# Fitting an antibody to an RcnB family protein

A phenylalanine sits in a loop of our target, an RcnB family protein from Novosphingobium, and the starting antibody Fv gathers several heavy-chain side chains around it. What should surround that ring and its neighbours?

Target: MWDRGWRSDRRYDWYGWRSGHRDTFHLGFYYPPYRGYNYSRIGIGFFLGSAFYGSDYWIADPWAYRLPPAYGPYRWVRYYNDALLVDVDDGQVVDVLYGVFW

Starting design: VH: QVQLQESGPGLVKPSQTLSLTCTVSAYSITSGSVWNWIRQHPGKGLEWIGYITFKGKTKYNPSLKSRVTISRDTSKNQFSLKLSSVTAADTAVYYCARVDVDTFKESWGQGTTLTVSS VL: DIQMTQSPSSLSASVGDRVTITCRASQNDDSYKAWYQQKPGKVPKPLIYSASNLQSGVPSRFSGSGSGTDFTLTISSLQPEDVATYFCHQSSYNGQTFGAGTKLELK

Every structure and binding change here is a computer prediction, not an observation. Numbering is sequential along each chain. Antibody residues are marked heavy or light; unmarked ones, like that phenylalanine, Phe47, belong to the target. The parent sequence is the best design so far.

## Variant 1

In CDR-L1, light Asp30 forms a salt bridge with Arg4, pairs backbones with Ile44 and packs against Ile44, Val96 and Tyr98; light Asp29 hydrogen-bonds to Arg4. In CDR-L3, light Ser91 grazes Gly45, and light Tyr93 covers Met1, Gln92 and Val94. What will light D29N+D30G+S91R+Y93W do?

Prediction: affinity falls. Light Gly30 keeps only the backbone bond, and light Trp93 leaves Gln92. Light Arg91 packs on Gly45, apparently too little to repay the lost salt bridge and packing.

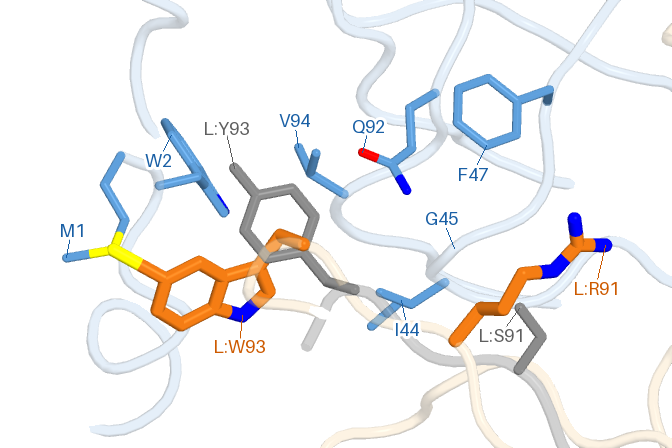
Light Y93W and S91R near Met1, Gly45 and Val94, with old side chains gray, new ones orange and target residues blue. Each close-up shows one of several predicted models, with close polar atoms joined by dashes; some don't hold up in repeat predictions, and the text doesn't count them.

## Variant 2

Light Tyr32 rests on Phe46, light Ser92 brushes Ile44 and Gly45, and light Asn94 has no steady partner. How does light D30S+Y32F+S92N+N94M fare?

Prediction: affinity drops. Light Phe32 still meets Phe46, but light Ser30 cannot pair charges with Arg4, a likely cost. Heavy Val101 also loses its backbone bond to Gly49.

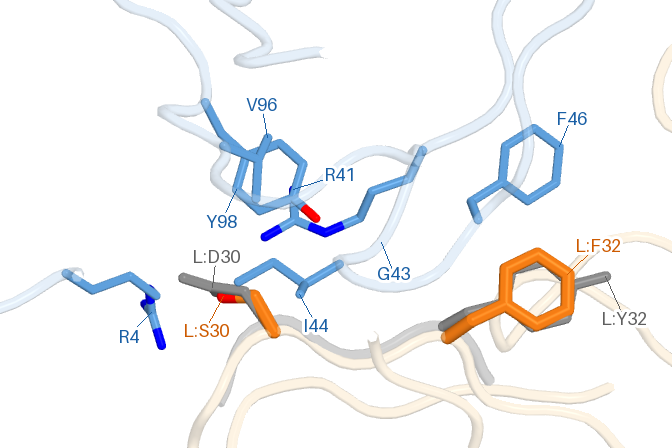
Light D30S and Y32F near Arg4, Ile44 and Phe46.

## Variant 3

Heavy Thr53 in CDR-H2 lies against Phe47, light Asp30 holds Arg4, and light Ser50 in CDR-L2 skims Ser40 and Arg41. What follows from heavy T53D with light D30L+S50A?

Prediction: affinity falls. The antibody docks differently, with light Leu30 on Ala60 and light Ala50 on Pro69. Heavy Asp53 lands near Asp87, where like charges probably repel.

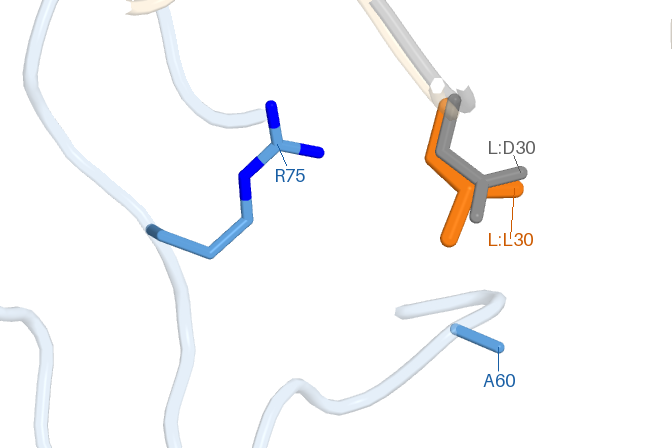
Light D30L near Ala60 and Arg75, with the parent laid onto the variant's pose.

## Variant 4

Heavy Val34 and heavy Thr53 both touch Phe47, while heavy Lys57 forms a salt bridge with Asp90 and a hydrogen bond with Gln92. What about heavy V34I+T53V+K57N?

Prediction: a fall in affinity. Heavy Ile34 stays on Phe47, heavy Val53 shifts to Asp90, and heavy Asn57 holds nothing steadily. New hydrogen bonds elsewhere seem not to replace the long, charged lysine.

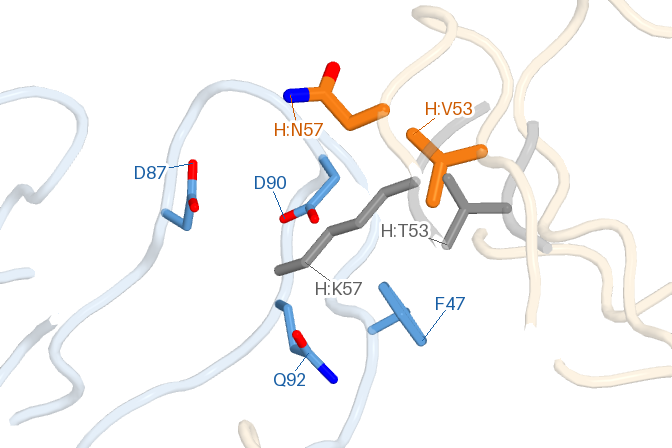
Heavy K57N and T53V near Phe47, Asp90 and Gln92.

## Variant 5

Heavy Lys55 leans on Asp90, heavy Asp102 in CDR-H3 grazes Tyr34, Gly49 and Ser50, and light Asp30 pairs with Arg4. What happens with heavy K55N+D102S and light D30L?

Prediction: affinity falls steeply. The model cannot place the antibody reliably. Removing charges beside both Asp90 and Arg4 may be responsible.

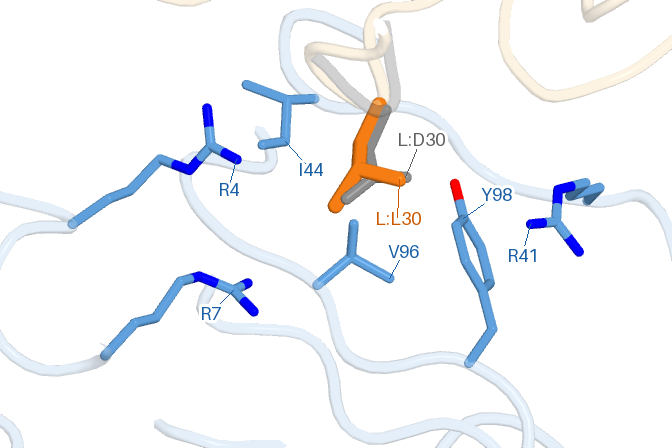
Light D30L near Arg4, Ile44 and Tyr98.

## Variant 6

Heavy Val34 touches Phe47, while light Ser31, light Ser50 and light Ser92 skim the stretch from Ser40 to Gly45. How do heavy V34M and light S31Q+S50Y+S92T fare?

Prediction: affinity plunges. No convincing complex emerges. All four side chains grow, so crowding is plausible, though unproven.

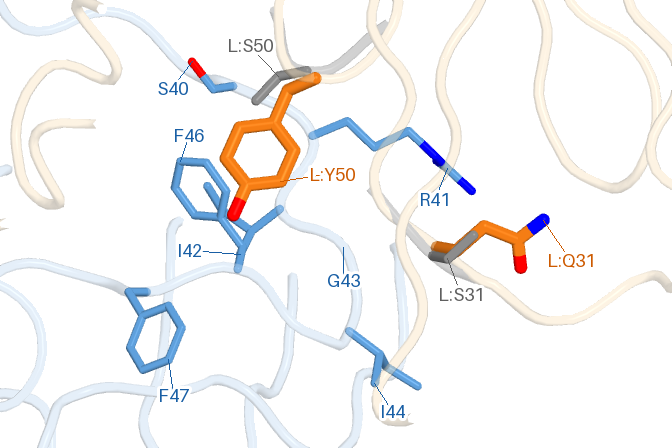
Light S50Y and S31Q near Ser40, Arg41 and Ile44, with the variant laid onto the parent's pose.

## Variant 7

Heavy Phe104 and light Tyr32 share Phe46, light Ser50 brushes Arg41, and light Tyr93 covers Met1, Gln92 and Val94. What comes of heavy F104G with light Y32R+S50F+Y93P?

Prediction: affinity declines. Light Phe50 reaches Phe46, but heavy Gly104 loses it, and light Pro93 touches only Ile44 and Val94. Light Arg32 sits against Arg41, probably an unfavorable meeting of positive charges.

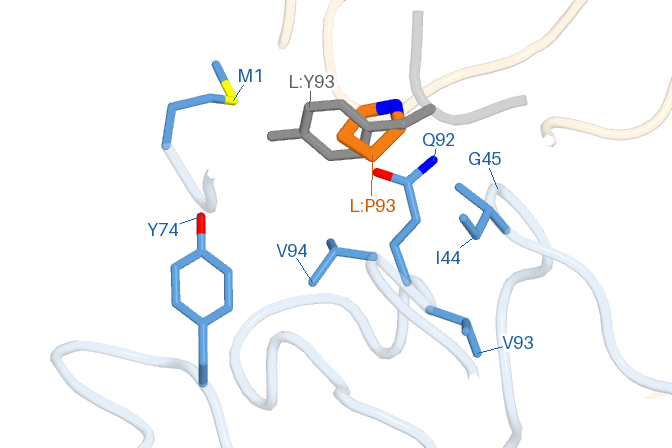
Light Y93P near Met1, Ile44 and Val94.

## Variant 8

Light Asp30 bridges to Arg4; heavy Asp102, light Ser50 and light Asn94 touch little or nothing. Where do heavy D102N and light D30N+S50I+N94H take us?

Prediction: affinity falls sharply. The docking is uncertain. Asparagine resembles aspartate without the charge, so losing attraction to Arg4 is one possible cause.

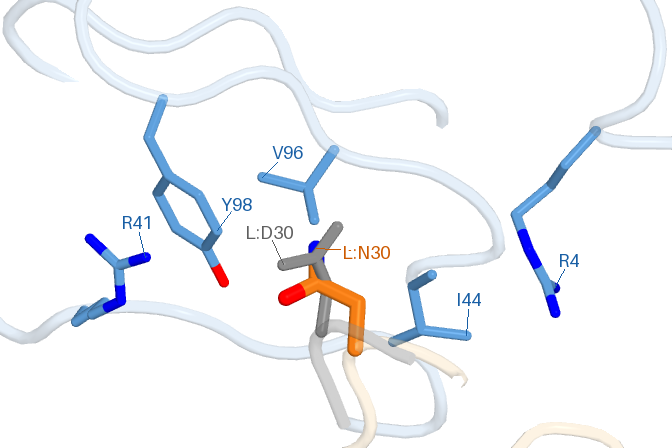
Light D30N near Arg4, Ile44 and Val96.

## Variant 9

Heavy Phe54 lies on Asp90 and heavy Phe104 on Phe46. Light Ser31 grazes Gly43 and Ile44, and light Asn94 is unengaged. What will heavy F54H+F104R with light S31G+N94Y do?

Prediction: affinity rises, and this becomes the parent sequence. Heavy Arg104 keeps Phe46 and adds a hydrogen bond to the Phe47 backbone, although heavy Val101 loses its bond to Gly49. Heavy His54 offers Asp90 a more polar ring. Either could help, as could the light mutations, despite adding no steady contact.

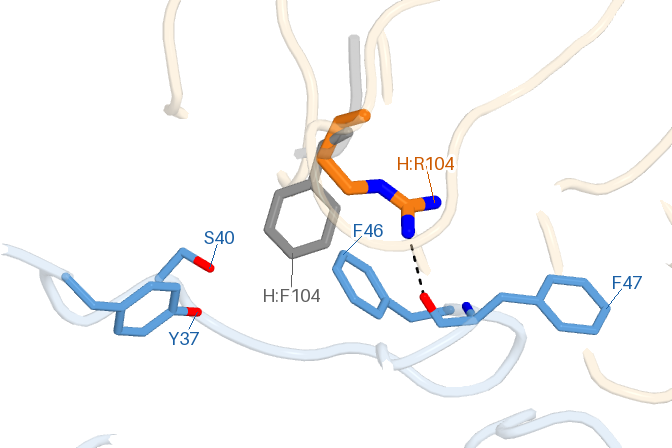
Heavy F104R near Phe46 and Phe47.

## Variant 10

Heavy Lys55 started out beside Asp90, light Asp30 holds Arg4, and light Ser50 and light Asn53 skim Ser40. What about heavy K55H with light D30N+S50G+N53S?

Prediction: a steep fall in affinity. No dependable pose remains. The neutralized partner of Arg4 is again a suspect, but only one of four.

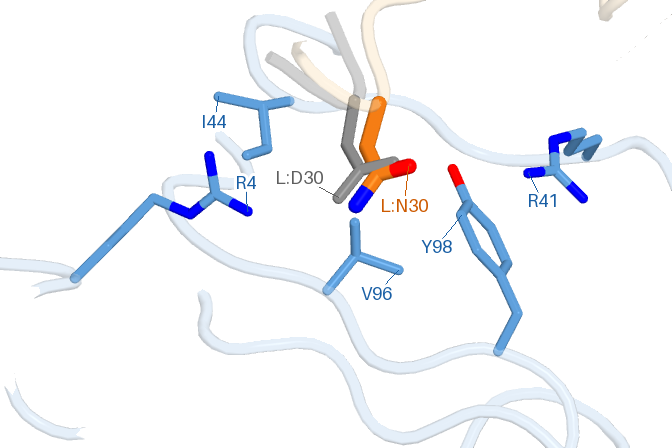
Light D30N near Arg4, Arg41 and Tyr98.

## Variant 11

Heavy Lys59 brushes Gln92, heavy Lys105 has no steady contact, and light Ser92 grazes Ile44, Gly45 and Gln92. How does heavy K59R+K105E with light S92Y compare?

Prediction: affinity rises, and all three mutations enter the parent sequence. None of the new side chains makes a firm contact, though light Tyr32 now packs on Gly43. The contacts leave the gain largely unexplained.

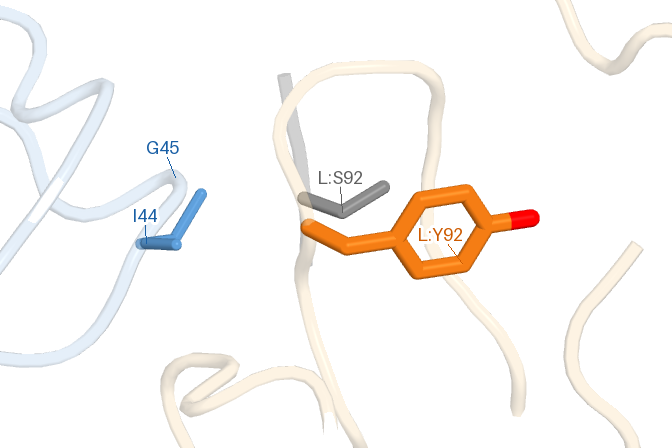
Light S92Y near Ile44 and Gly45.

## Variant 12

Heavy His54 touches Asp90, heavy Arg104 engages Phe46 and Phe47, and light Gly31 and light Tyr92 brush Ile44. What follows from heavy H54F+R104N with light G31S+Y92G?

Prediction: affinity holds about level, and the parent sequence stays. Heavy Phe54 keeps Asp90, and heavy Asn104 keeps Phe46 without bonding to Phe47. That hydrogen bond therefore looks dispensable, as does the ring of light Tyr92.

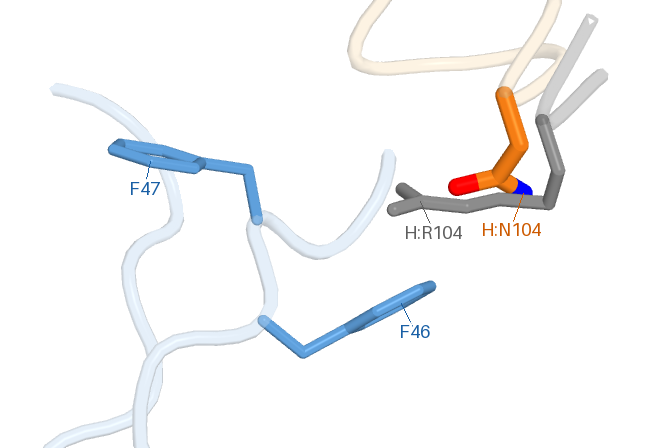
Heavy R104N near Phe46 and Phe47.

## Variant 13

Heavy Tyr51 and heavy Val101 flank Phe47, the tyrosine also hydrogen-bonding to Gln92. Light Tyr49, in the framework, and light Ser50 skim Ser40. What will heavy Y51S+V101E with light Y49T+S50Y do?

Prediction: affinity drops sharply. The model settles on no trustworthy arrangement. Removing a ring and adding a charge probably spoils the nonpolar surroundings of Phe47.

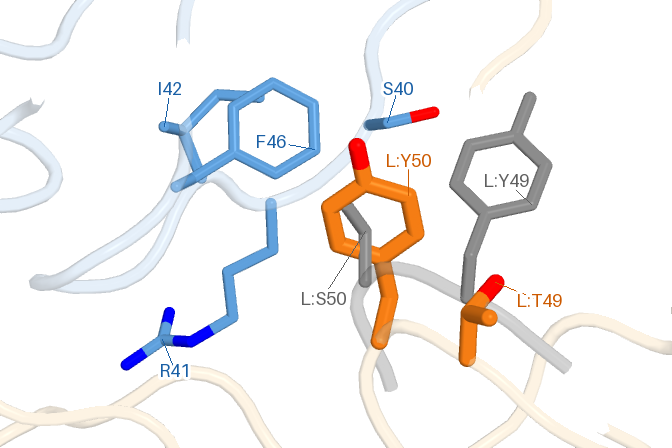
Light S50Y and Y49T near Ser40, Arg41 and Phe46.

## Variant 14

Light Lys33 has no steady partner, light Tyr92 grazes Ile44 and Gly45, and light Tyr93 now covers Met1, Ile44 and Val94. What about light K33I+Y92S+Y93E?

Prediction: affinity falls. Light Glu93 keeps only Ile44, light Asp30 leaves Tyr98, and light Tyr32 loses a backbone bond to Ile44. A carboxylate likely suits this greasy patch poorly.

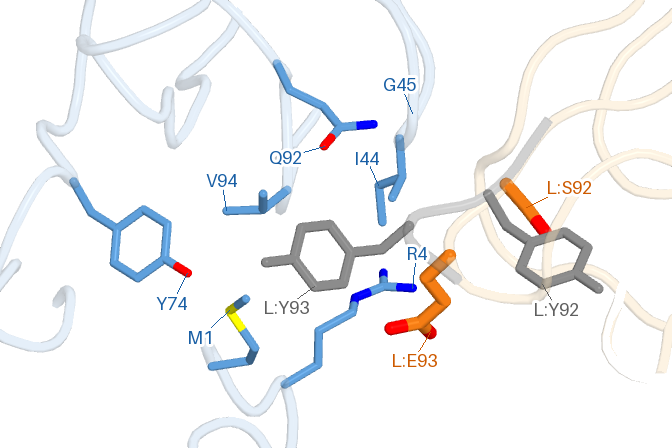
Light Y93E and Y92S near Met1, Ile44 and Val94.

## Variant 15

Heavy Tyr51 and heavy Thr53 touch Phe47, light Asp29 bonds to Arg4, and light Tyr32 meets Gly43, Ile44 and Phe46. How do heavy Y51R+T53P and light D29Y+Y32L fare?

Prediction: affinity tumbles. No binding mode is credible. Both target phenylalanines lose an aromatic partner, and proline may distort CDR-H2.

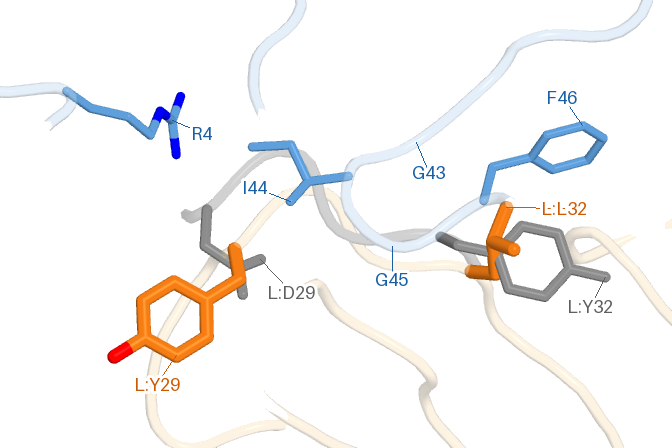
Light Y32L and D29Y near Arg4, Ile44 and Phe46.

## Variant 16

Heavy Lys57 now bridges Asp87 and Asp90 and, like heavy Tyr51, bonds to Gln92. Heavy Arg104 and light Tyr32 share Phe46. What comes of heavy Y51H+K57R+R104T with light Y32L?

Prediction: affinity falls a long way. Both salt bridges and the packing on Phe46 and Phe47 survive. However, these residues lose both hydrogen bonds to Gln92 and those to the Phe47 and Ile44 backbones, which together may explain the loss.

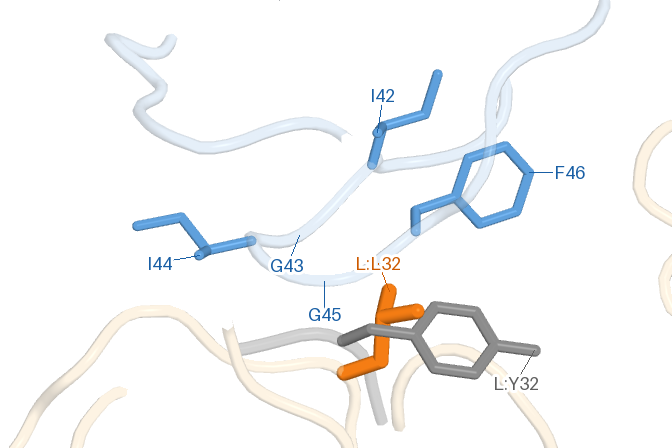
Light Y32L near Gly43, Ile44 and Phe46.

## Variant 17

Heavy Arg104 engages Phe46 and Phe47, light Gly31 grazes Gly43 and Ile44, and light Tyr94 brushes Met1 and Trp2. What happens with heavy R104F and light G31S+Y94S?

Prediction: a large drop in affinity. Heavy Phe104 packs on Ser40, Ile42 and Phe46, and heavy Val101 regains Gly49, but light Asn53 loses a hydrogen bond to Ser40 and light Tyr93 leaves Val94. Since light Ser31 was tolerated in variant 12, suspicion falls on the other two mutations.

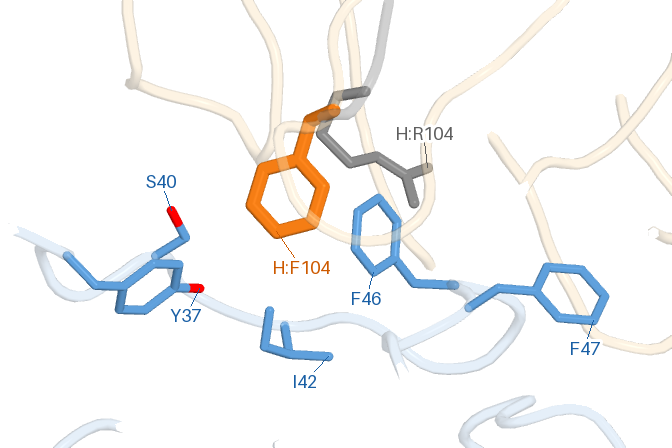
Heavy R104F near Ser40, Ile42 and Phe46.

## What does this target want?

The best design is variant 11, carrying heavy F54H+K59R+F104R+K105E and light S31G+S92Y+N94Y. Its predicted affinity is far above the starting design's, and its modelled interface is moderately confident.

Final design: VH: QVQLQESGPGLVKPSQTLSLTCTVSAYSITSGSVWNWIRQHPGKGLEWIGYITHKGKTRYNPSLKSRVTISRDTSKNQFSLKLSSVTAADTAVYYCARVDVDTREESWGQGTTLTVSS VL: DIQMTQSPSSLSASVGDRVTITCRASQNDDGYKAWYQQKPGKVPKPLIYSASNLQSGVPSRFSGSGSGTDFTLTISSLQPEDVATYFCHQSYYYGQTFGAGTKLELK

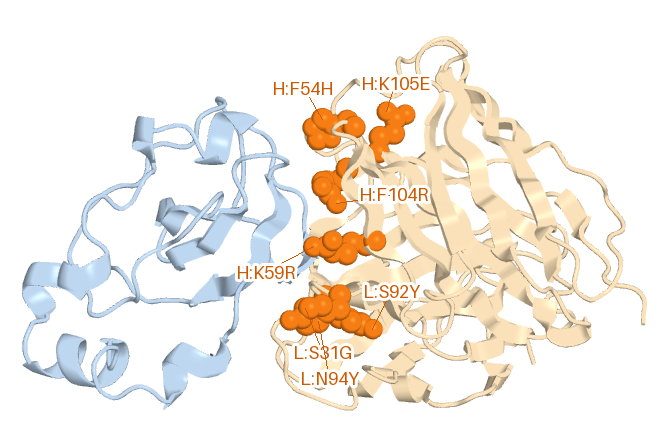
The whole final complex, with the target pale blue, the antibody pale orange and side chains that differ from the start as orange spheres.

No mutation was tried alone, so each preference is an inference. The predictions favor an uncharged cradle for Phe47, built from heavy Val34, heavy Tyr51, heavy Thr53 and heavy Val101. Beside it, they favor heavy Lys57 for Asp87 and Asp90, with hydrogen bonds to Gln92 from both that lysine and heavy Tyr51.

They also favor light Asp30 against Arg4: every variant replacing it lost predicted affinity. The same holds for light Tyr32 on Phe46 and light Tyr93 on Met1, Ile44 and Val94. At heavy position 104, polar arginine or asparagine can serve Phe46, and light Tyr94 may be worth keeping despite its faint contacts.

The predictions argue against acids around Phe47 or the Met1 and Val94 patch, a positive charge beside Arg41, and replacing light Ser50, whether with something larger or smaller.